Side-chain replacements in a minibinder against a Geodermatophilus phage integrase domain

The target is the N-terminal SAM-like domain of a phage integrase from Geodermatophilus. Its site is a mostly helical surface with a few adjoining loop residues.

Target sequence: MTVAAWSEQWLAAQTGIKPSTRYRYGSLLRTHVLPLWGRYRLADVTHAEVAAWVASLRSKASAPSTVRQAHRVFSLLLELAVRDGRIPAIRPPAFPCRG

Starting minibinder, 88 residues: DPLMDSALDSLKDKLSKKDLKKLRKILERFERAAKKAGPKEVKKLAKKASKDAAKLLKKAGLSNDDVATVIGFINIIAARRLERLANQ

Backbone model:
């Protein structure tokens, strides 16, 4: 299963969020997450790789709030993947935000 | 590498075929060199590749988000190499 395919299932599972929040999550995924991660295997994502990706967002003048939000959305979808048993539990703490 | 393919696919409609080939060459050269590099050399190679890719993408008029995608690939390859070195 790819990150792109999982992200679709993850968004569908967000049944209790406002339409504006769903749009915001979709925008963050399309703009910042999926261009890099979309074809990557969900099971292959590591903590070190996520940290390296967050560094790239910061280095290219994405606003600090945008970096935090993109990292949080990706972390949330990965956390659900762990809970759903699609990937093994990632080393605690979960995917940290760099801010 | 699926990650390189993902990053390049995201740019295929924004770059000329010539510029896409140039970008692929920068990334492939970096990836090959990084696989045999020590810790300090990996970091130097990543900085060089990031600078070259950013210059190419900026000259082509691409956004900082597009540049960040490519630098994301470079940073992940470097992190993979550093992790393998730490596990030897």
């Amino acid at each position: 299963m790819t990150v792109a395919a999982w992200s679709e299932q993850w968004l569908a599972a967000q049944t209790g969020i406002k339409p504006s929040t769903r749009y915001r999550y979709g925008s963050l995924l399309r703009t910042h997450v999926l261009p890099l991660w979309g074809r990557y295997r969900l099971a292959d994502v590591t903590h070190a790789e996520v940290a390296a990706w967050v560094a790239s967002l910061r280095s290219k003048a994405s606003a600090p709030s945008t970096v935090r939000q993109a990292h949080r959305v990706f972390s949330l979808l990965l956390e659900l993947a762990v809970r759903d048993g699609r990937i093994p539990a990632i080393r605690p703490p979960a995917f940290p935000c760099r801010g | 590498d699926p990650l390189m393919d993902s990053a390049l696919d995201s740019l295929k409609d924004k770059l000329s075929k010539k510029d896409l080939k140039k970008l692929r060459k920068i990334l492939e050269r970096f990836e090959r060199a990084a696989k045999k590099a020590g810790p300090k050399e990996v970091k130097k190679l990543a900085k060089k590749a990031s600078k070259d890719a950013a210059k190419l993408l900026k000259k082509a008029g691409l956004s900082n988000d597009d540049v960040a995608t490519v630098i994301g690939f470079i940073n992940i390859i470097a992190a993979r190499r550093l992790e393998r070195l730490a596990n030897q």

Nothing was tested experimentally, so all structures and effects on binding are model predictions. In the starting design, binder helix 1 lies against target residues P35 to Y40, while binder helix 4 runs from target K60 past S56 and A52 to E49. Each variant is made from the best design so far, called the template, and is compared with it.

V67I is predicted to be neutral, and the template is unchanged. Binder position 67, on helix 4, rests against target K60 as either valine or isoleucine, so the added carbon finds no new partner. A hydrogen bond from binder S6 to the backbone of target G38 is lost without evident cost.

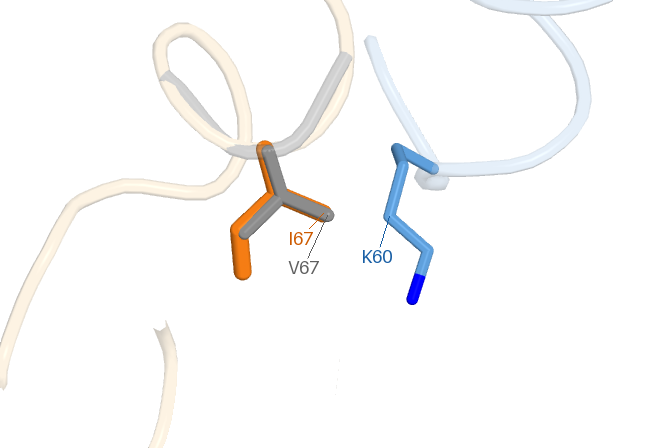
Binder V67I beside target K60, with the old side chain in gray, the new one in orange and the target residue in blue. These views use one predicted model apiece and draw its polar contacts as dashes; the discussion ignores those that don't recur across predictions.

L3I makes predicted binding far weaker. On binder helix 1, leucine lies against target L36 and Y40; isoleucine keeps both and adds W37. Binder I76 and R80 gain packing with target L36 and E49, respectively, while binder D65 leaves target T31. These contacts do not explain the loss, although branching next to the backbone may suit this helical position poorly.

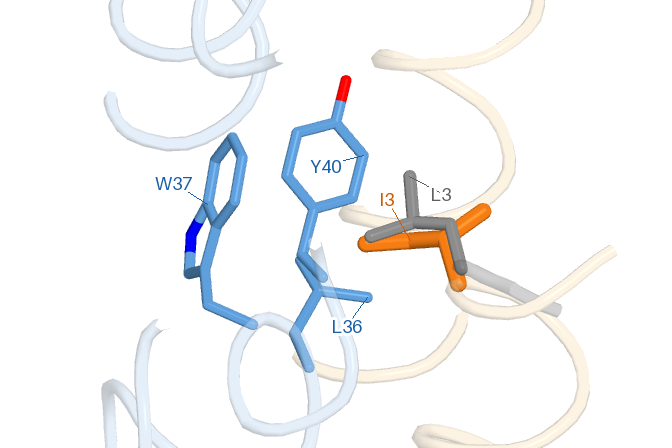
Binder L3I with target L36, W37 and Y40.

G72L is far inferior by the score. The glycine, on binder helix 4, only grazes target L36 and S56, and with leucine there the binder cannot be placed reliably. The helix probably approaches the target too closely at this point to admit a bulky side chain.

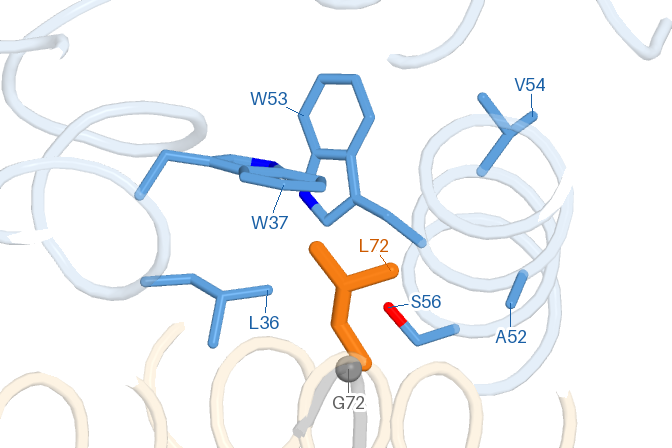
Binder G72L laid onto the template's pose, with target L36, W37, A52, W53, V54 and S56.

I71V gives a much poorer predicted binder. Both side chains, on binder helix 4, meet target S56 and K60, and the variant even loses a like-charge approach between binder K58 and target K60. The contacts leave the result unexplained; the shorter valine may simply bury less nonpolar surface.

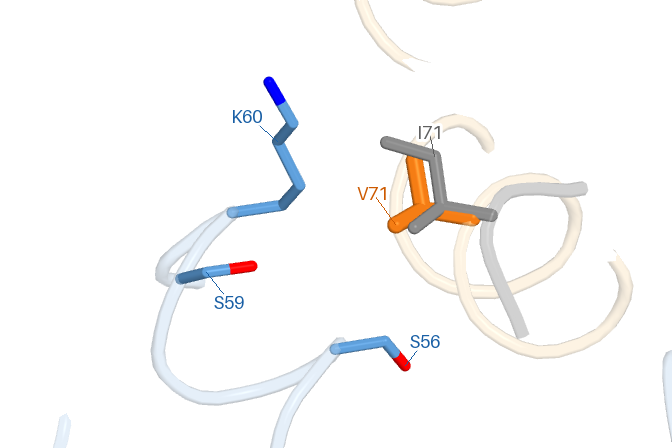
Binder I71V with target S56, S59 and K60.

L3I, S6P and E83Q together are predicted to be strongly deleterious. In the template, binder S6 hydrogen-bonds to the backbone of target L36, G38 and R39, whereas binder E83, on helix 4, hardly reaches target A48. The variant has no dependable bound arrangement. Proline lacks the serine hydroxyl and tends to disrupt helices, but L3I is damaging alone, so the loss cannot be assigned to S6P.

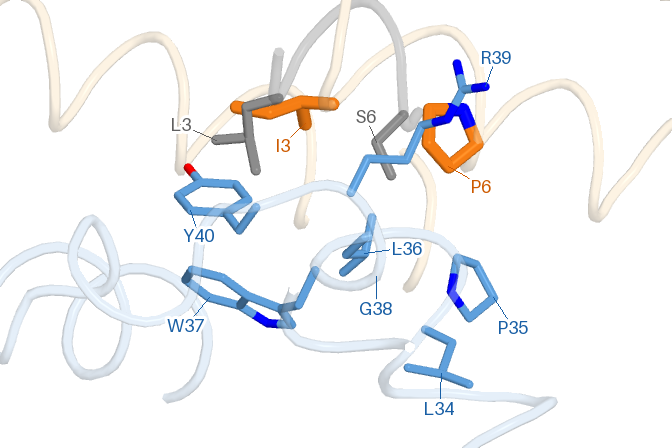
Binder S6P and L3I with target residues L34 to Y40.

A79V is superior by the score and becomes the template. Alanine at this helix 4 position makes only marginal contact with target A48 and A52, whereas valine packs against both. Binder P2 also gains contact with target Y40. The small target alanines appear to leave room that a compact hydrophobic side chain can fill.

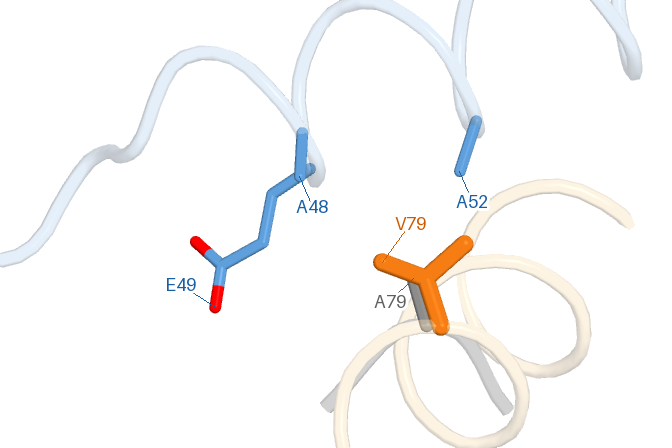
Binder A79V with target A48, E49 and A52.

With V67L, I71W and V79I, predicted binding is much weaker. Binder L67 retains target K60, and binder I79 retains target A48 and A52. Tryptophan at binder position 71 keeps target K60 but exchanges S56 for S59, while binder S6 and A7 gain hydrogen bonds to the backbone of target P35. The added bulk along helix 4 may fit poorly, though no single replacement is isolated.

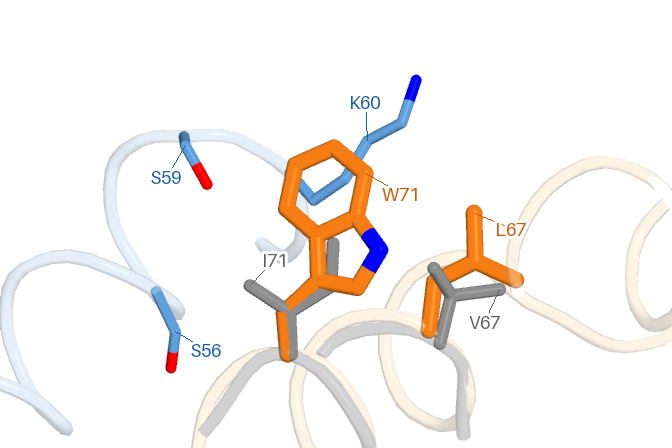
Binder I71W and V67L with target S56, S59 and K60.

The variant carrying D65Y, A68F and I71S is a far poorer predicted binder. On the template's helix 4, D65 contacts target T31, the A68 backbone hydrogen-bonds to target S56, and both A68 and I71 lie against target K60. The model finds no reliable placement for the variant. Crowding by the aromatic rings and loss of the isoleucine's nonpolar surface are both plausible causes.

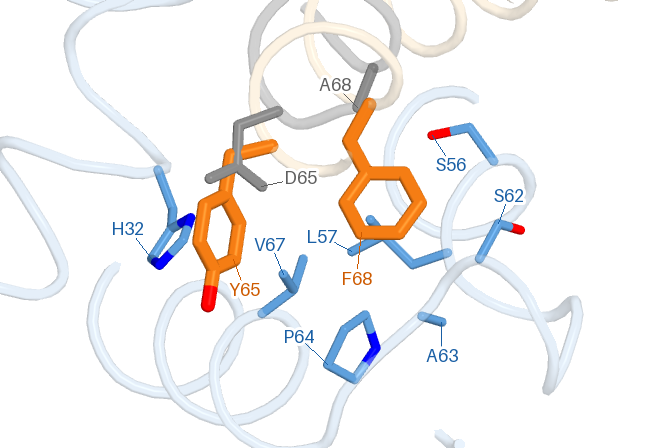
Binder A68F and D65Y with target H32, S56, L57, S62, A63, P64 and V67.

V79L is predicted to be strongly deleterious. Valine spans target A48 and A52, but leucine meets A48 and E49, and binder P2 loses target Y40. Since alanine also scores below valine, this position seems to depend on size and shape, with the longer leucine directing its tip away from target A52 and toward a charged residue.

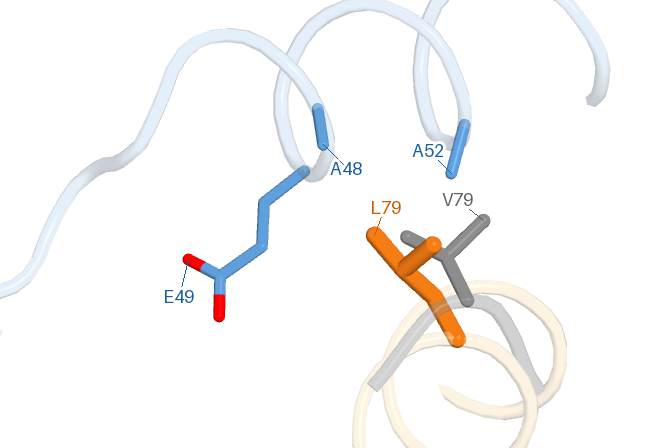
Binder V79L with target A48, E49 and A52.

I71L leaves predicted binding about the same and is not adopted. Leucine keeps target K60 but gives up S56, and binder S6 gains a hydrogen bond to the backbone of target P35. Set beside I71V, this suggests that side-chain size matters more at binder position 71 than branching or contact with target S56.

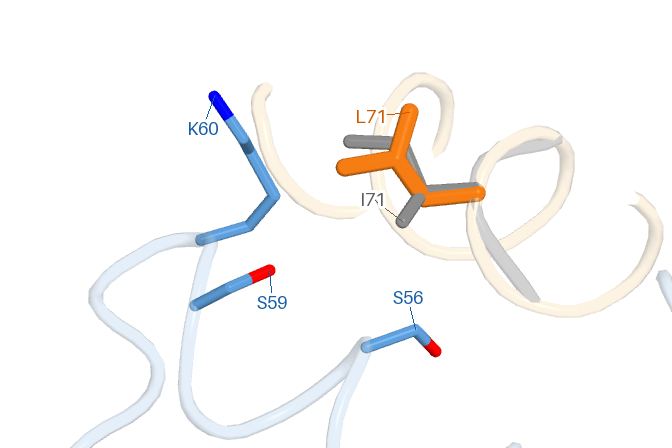
Binder I71L with target S56, S59 and K60.

A68W is far inferior by the score. Alanine sits against target K60 with its backbone bonded to target S56; tryptophan instead reaches target V54, S62, A63, P64 and V67, and the binder shifts. Binder D65 gains packing with target H32 and a hydrogen bond to target T66, and binder N75 bonds to the backbone of target A55. On helix 1, however, P2 loses target Y40, L3 loses target W37, and S6 loses its bond to the target L36 backbone. The large ring apparently makes room for itself at the expense of helix 1.

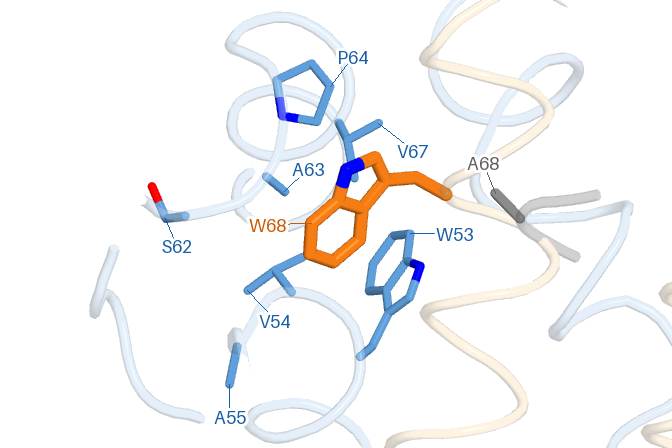
Binder A68W with target W53, V54, A55, S62, A63, P64 and V67.

Combining S6T, I76R and R80M makes predicted binding far weaker. Besides the hydrogen bonds made by S6, the template has I76 against target W37 and E49, and R80 forming a hydrogen bond to target Y40 and a salt bridge with target E49. How the variant would sit is uncertain. Methionine cannot form that salt bridge, arginine brings charge to a packing position, and threonine adds a methyl group near the target backbone; any of these may contribute.

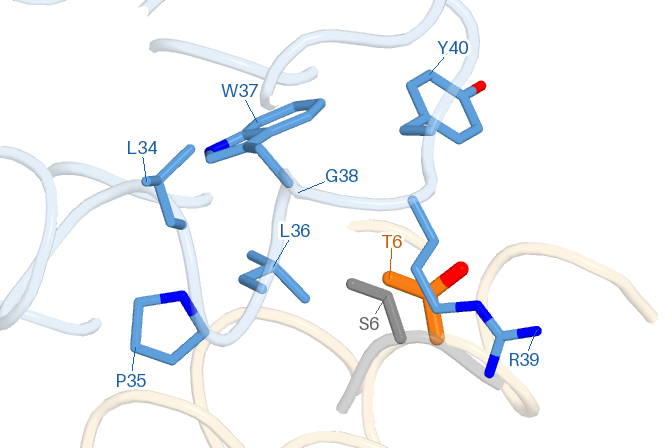
Binder S6T laid onto the template's pose, with target residues L34 to Y40.

D5A, F30H and A54T together are predicted to be beneficial, and all are carried forward with A79V. Binder position 5, on helix 1, only skims target R39 before and after. Position 30, on helix 2, has no persistent target contact in either form, and T54, on helix 3, just begins to reach target K60. Elsewhere, binder S6 gains a hydrogen bond to the backbone of target P35, and binder E83 settles against target A48. The benefit may be indirect, through the binder's fold or seating, and cannot be credited to any one replacement.

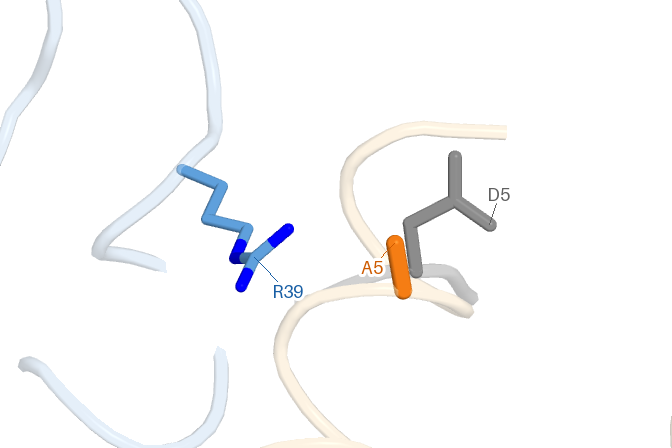
Binder D5A with target R39.

S6Y yields a much poorer predicted binder. In this template, serine hydrogen-bonds to the backbone of target P35, L36 and G38 and rests against R39. With tyrosine, no trustworthy complex emerges. Its hydroxyl sits at the far end of a large ring, which probably cannot fit where serine tucks against the target backbone.

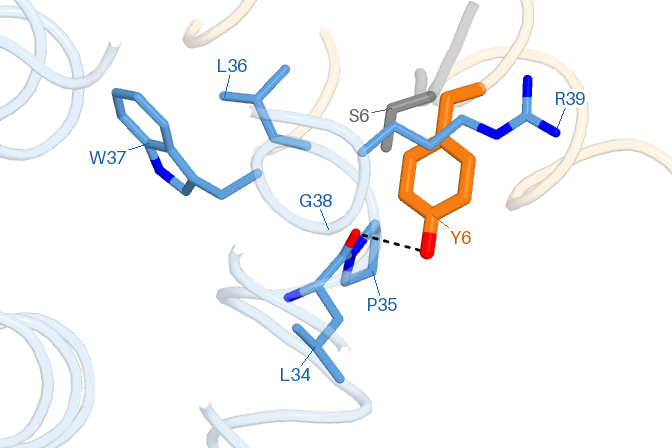
Binder S6Y with target residues L34 to R39.

The combination of L3I, A68V and R80E is far inferior by the score. In the template, L3 covers target L36, W37 and Y40, A68 sits against target L57 while bonding to S56, and R80 engages target Y40 and E49. The variant cannot be positioned with confidence. Glutamate would be expected to repel target E49 and valine may crowd target L57, but the presence of L3I prevents a firm attribution.

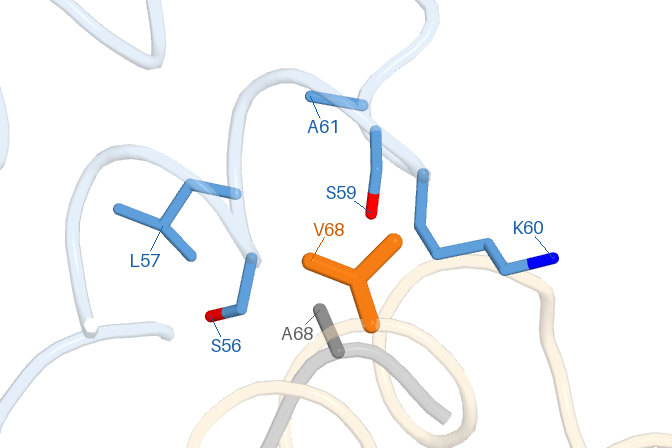
Binder A68V laid onto the template's pose, with target S56, L57, S59, K60 and A61.

V67I, made on the current template, is again predicted to be neutral and is not retained. Contact with target K60 persists, and binder D65 gains contact with target H32. Either side chain appears adequate against the nonpolar stem of the lysine.

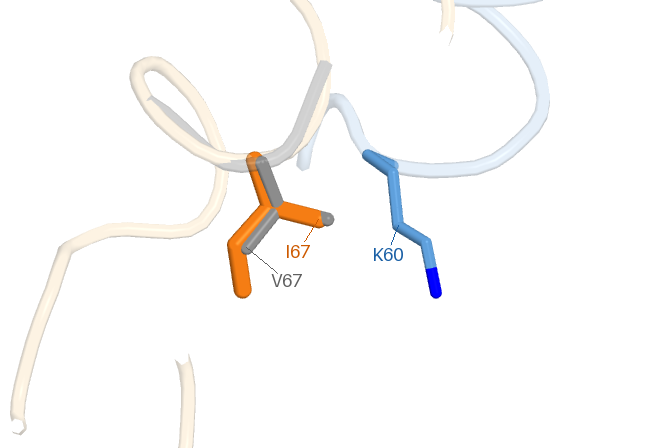
Binder V67I with target K60.

With S6A, T54E and A68G, predicted binding is far weaker. The template's S6 bonds to the target backbone, its T54 lightly brushes target K60, and its A68 meets target S56 and L57. No reliable binding mode is found for the variant. Removing the serine hydroxyl and placing a flexible glycine in helix 4 are both likely liabilities, but their effects cannot be separated from each other or from T54E.

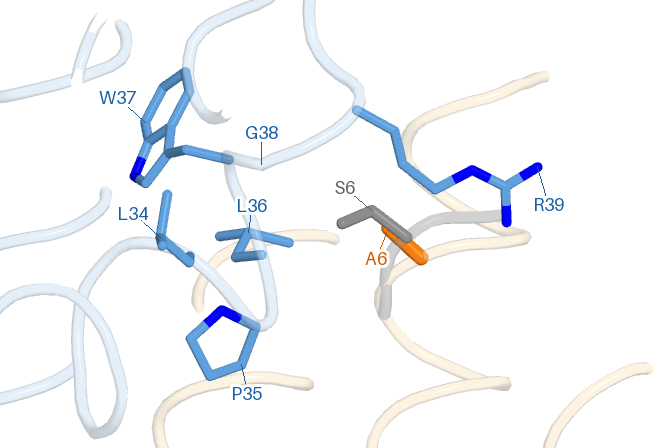
Binder S6A with target residues L34 to R39.

A5E, A7V and V67I together are about equal to the template by the score, so it stands. Binder E5 remains at the fringe of target R39, forming no salt bridge despite the opposite charge. Binder V7 keeps the backbone-to-backbone hydrogen bond with target P35 and adds packing against target L36, while binder I67 stays on target K60. The extra contact brings no evident net gain.

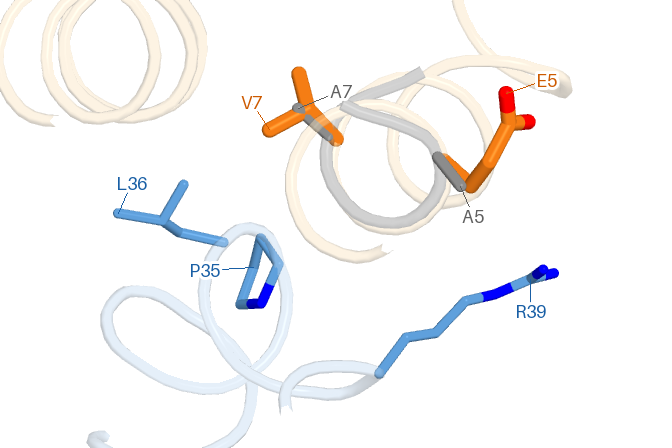
Binder A7V and A5E with target P35, L36 and R39.

The best design overall carries D5A, F30H, A54T and A79V. It is a better predicted binder than the starting design, and its interface is modelled with confidence.

Final sequence: DPLMASALDSLKDKLSKKDLKKLRKILERHERAAKKAGPKEVKKLAKKASKDATKLLKKAGLSNDDVATVIGFINIIAVRRLERLANQ

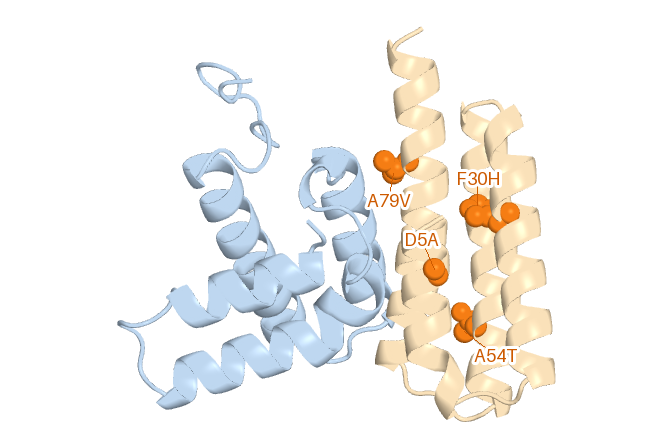
The whole final complex, with the target in pale blue, the binder in pale orange and the side chains that differ from the start as orange spheres.

The predictions favor a binder whose helices 1 and 4 lie close against this target. On helix 1, they favor leucine at position 3 against target L36, W37 and Y40, and serine at position 6, small enough to hydrogen-bond to the target backbone from P35 to G38. On helix 4, they favor small residues at 68 and 72, isoleucine or leucine at 71 beside target K60, and valine at 79 over target A48 and A52; position 67 accepts valine or isoleucine. The best design also keeps hydrophobic I76 against target W37 and positively charged R80 paired with target E49, although these are changed only alongside other replacements. The predictions disfavor bulky side chains at binder positions 6, 68 and 72, and also the seemingly conservative L3I, I71V and V79L.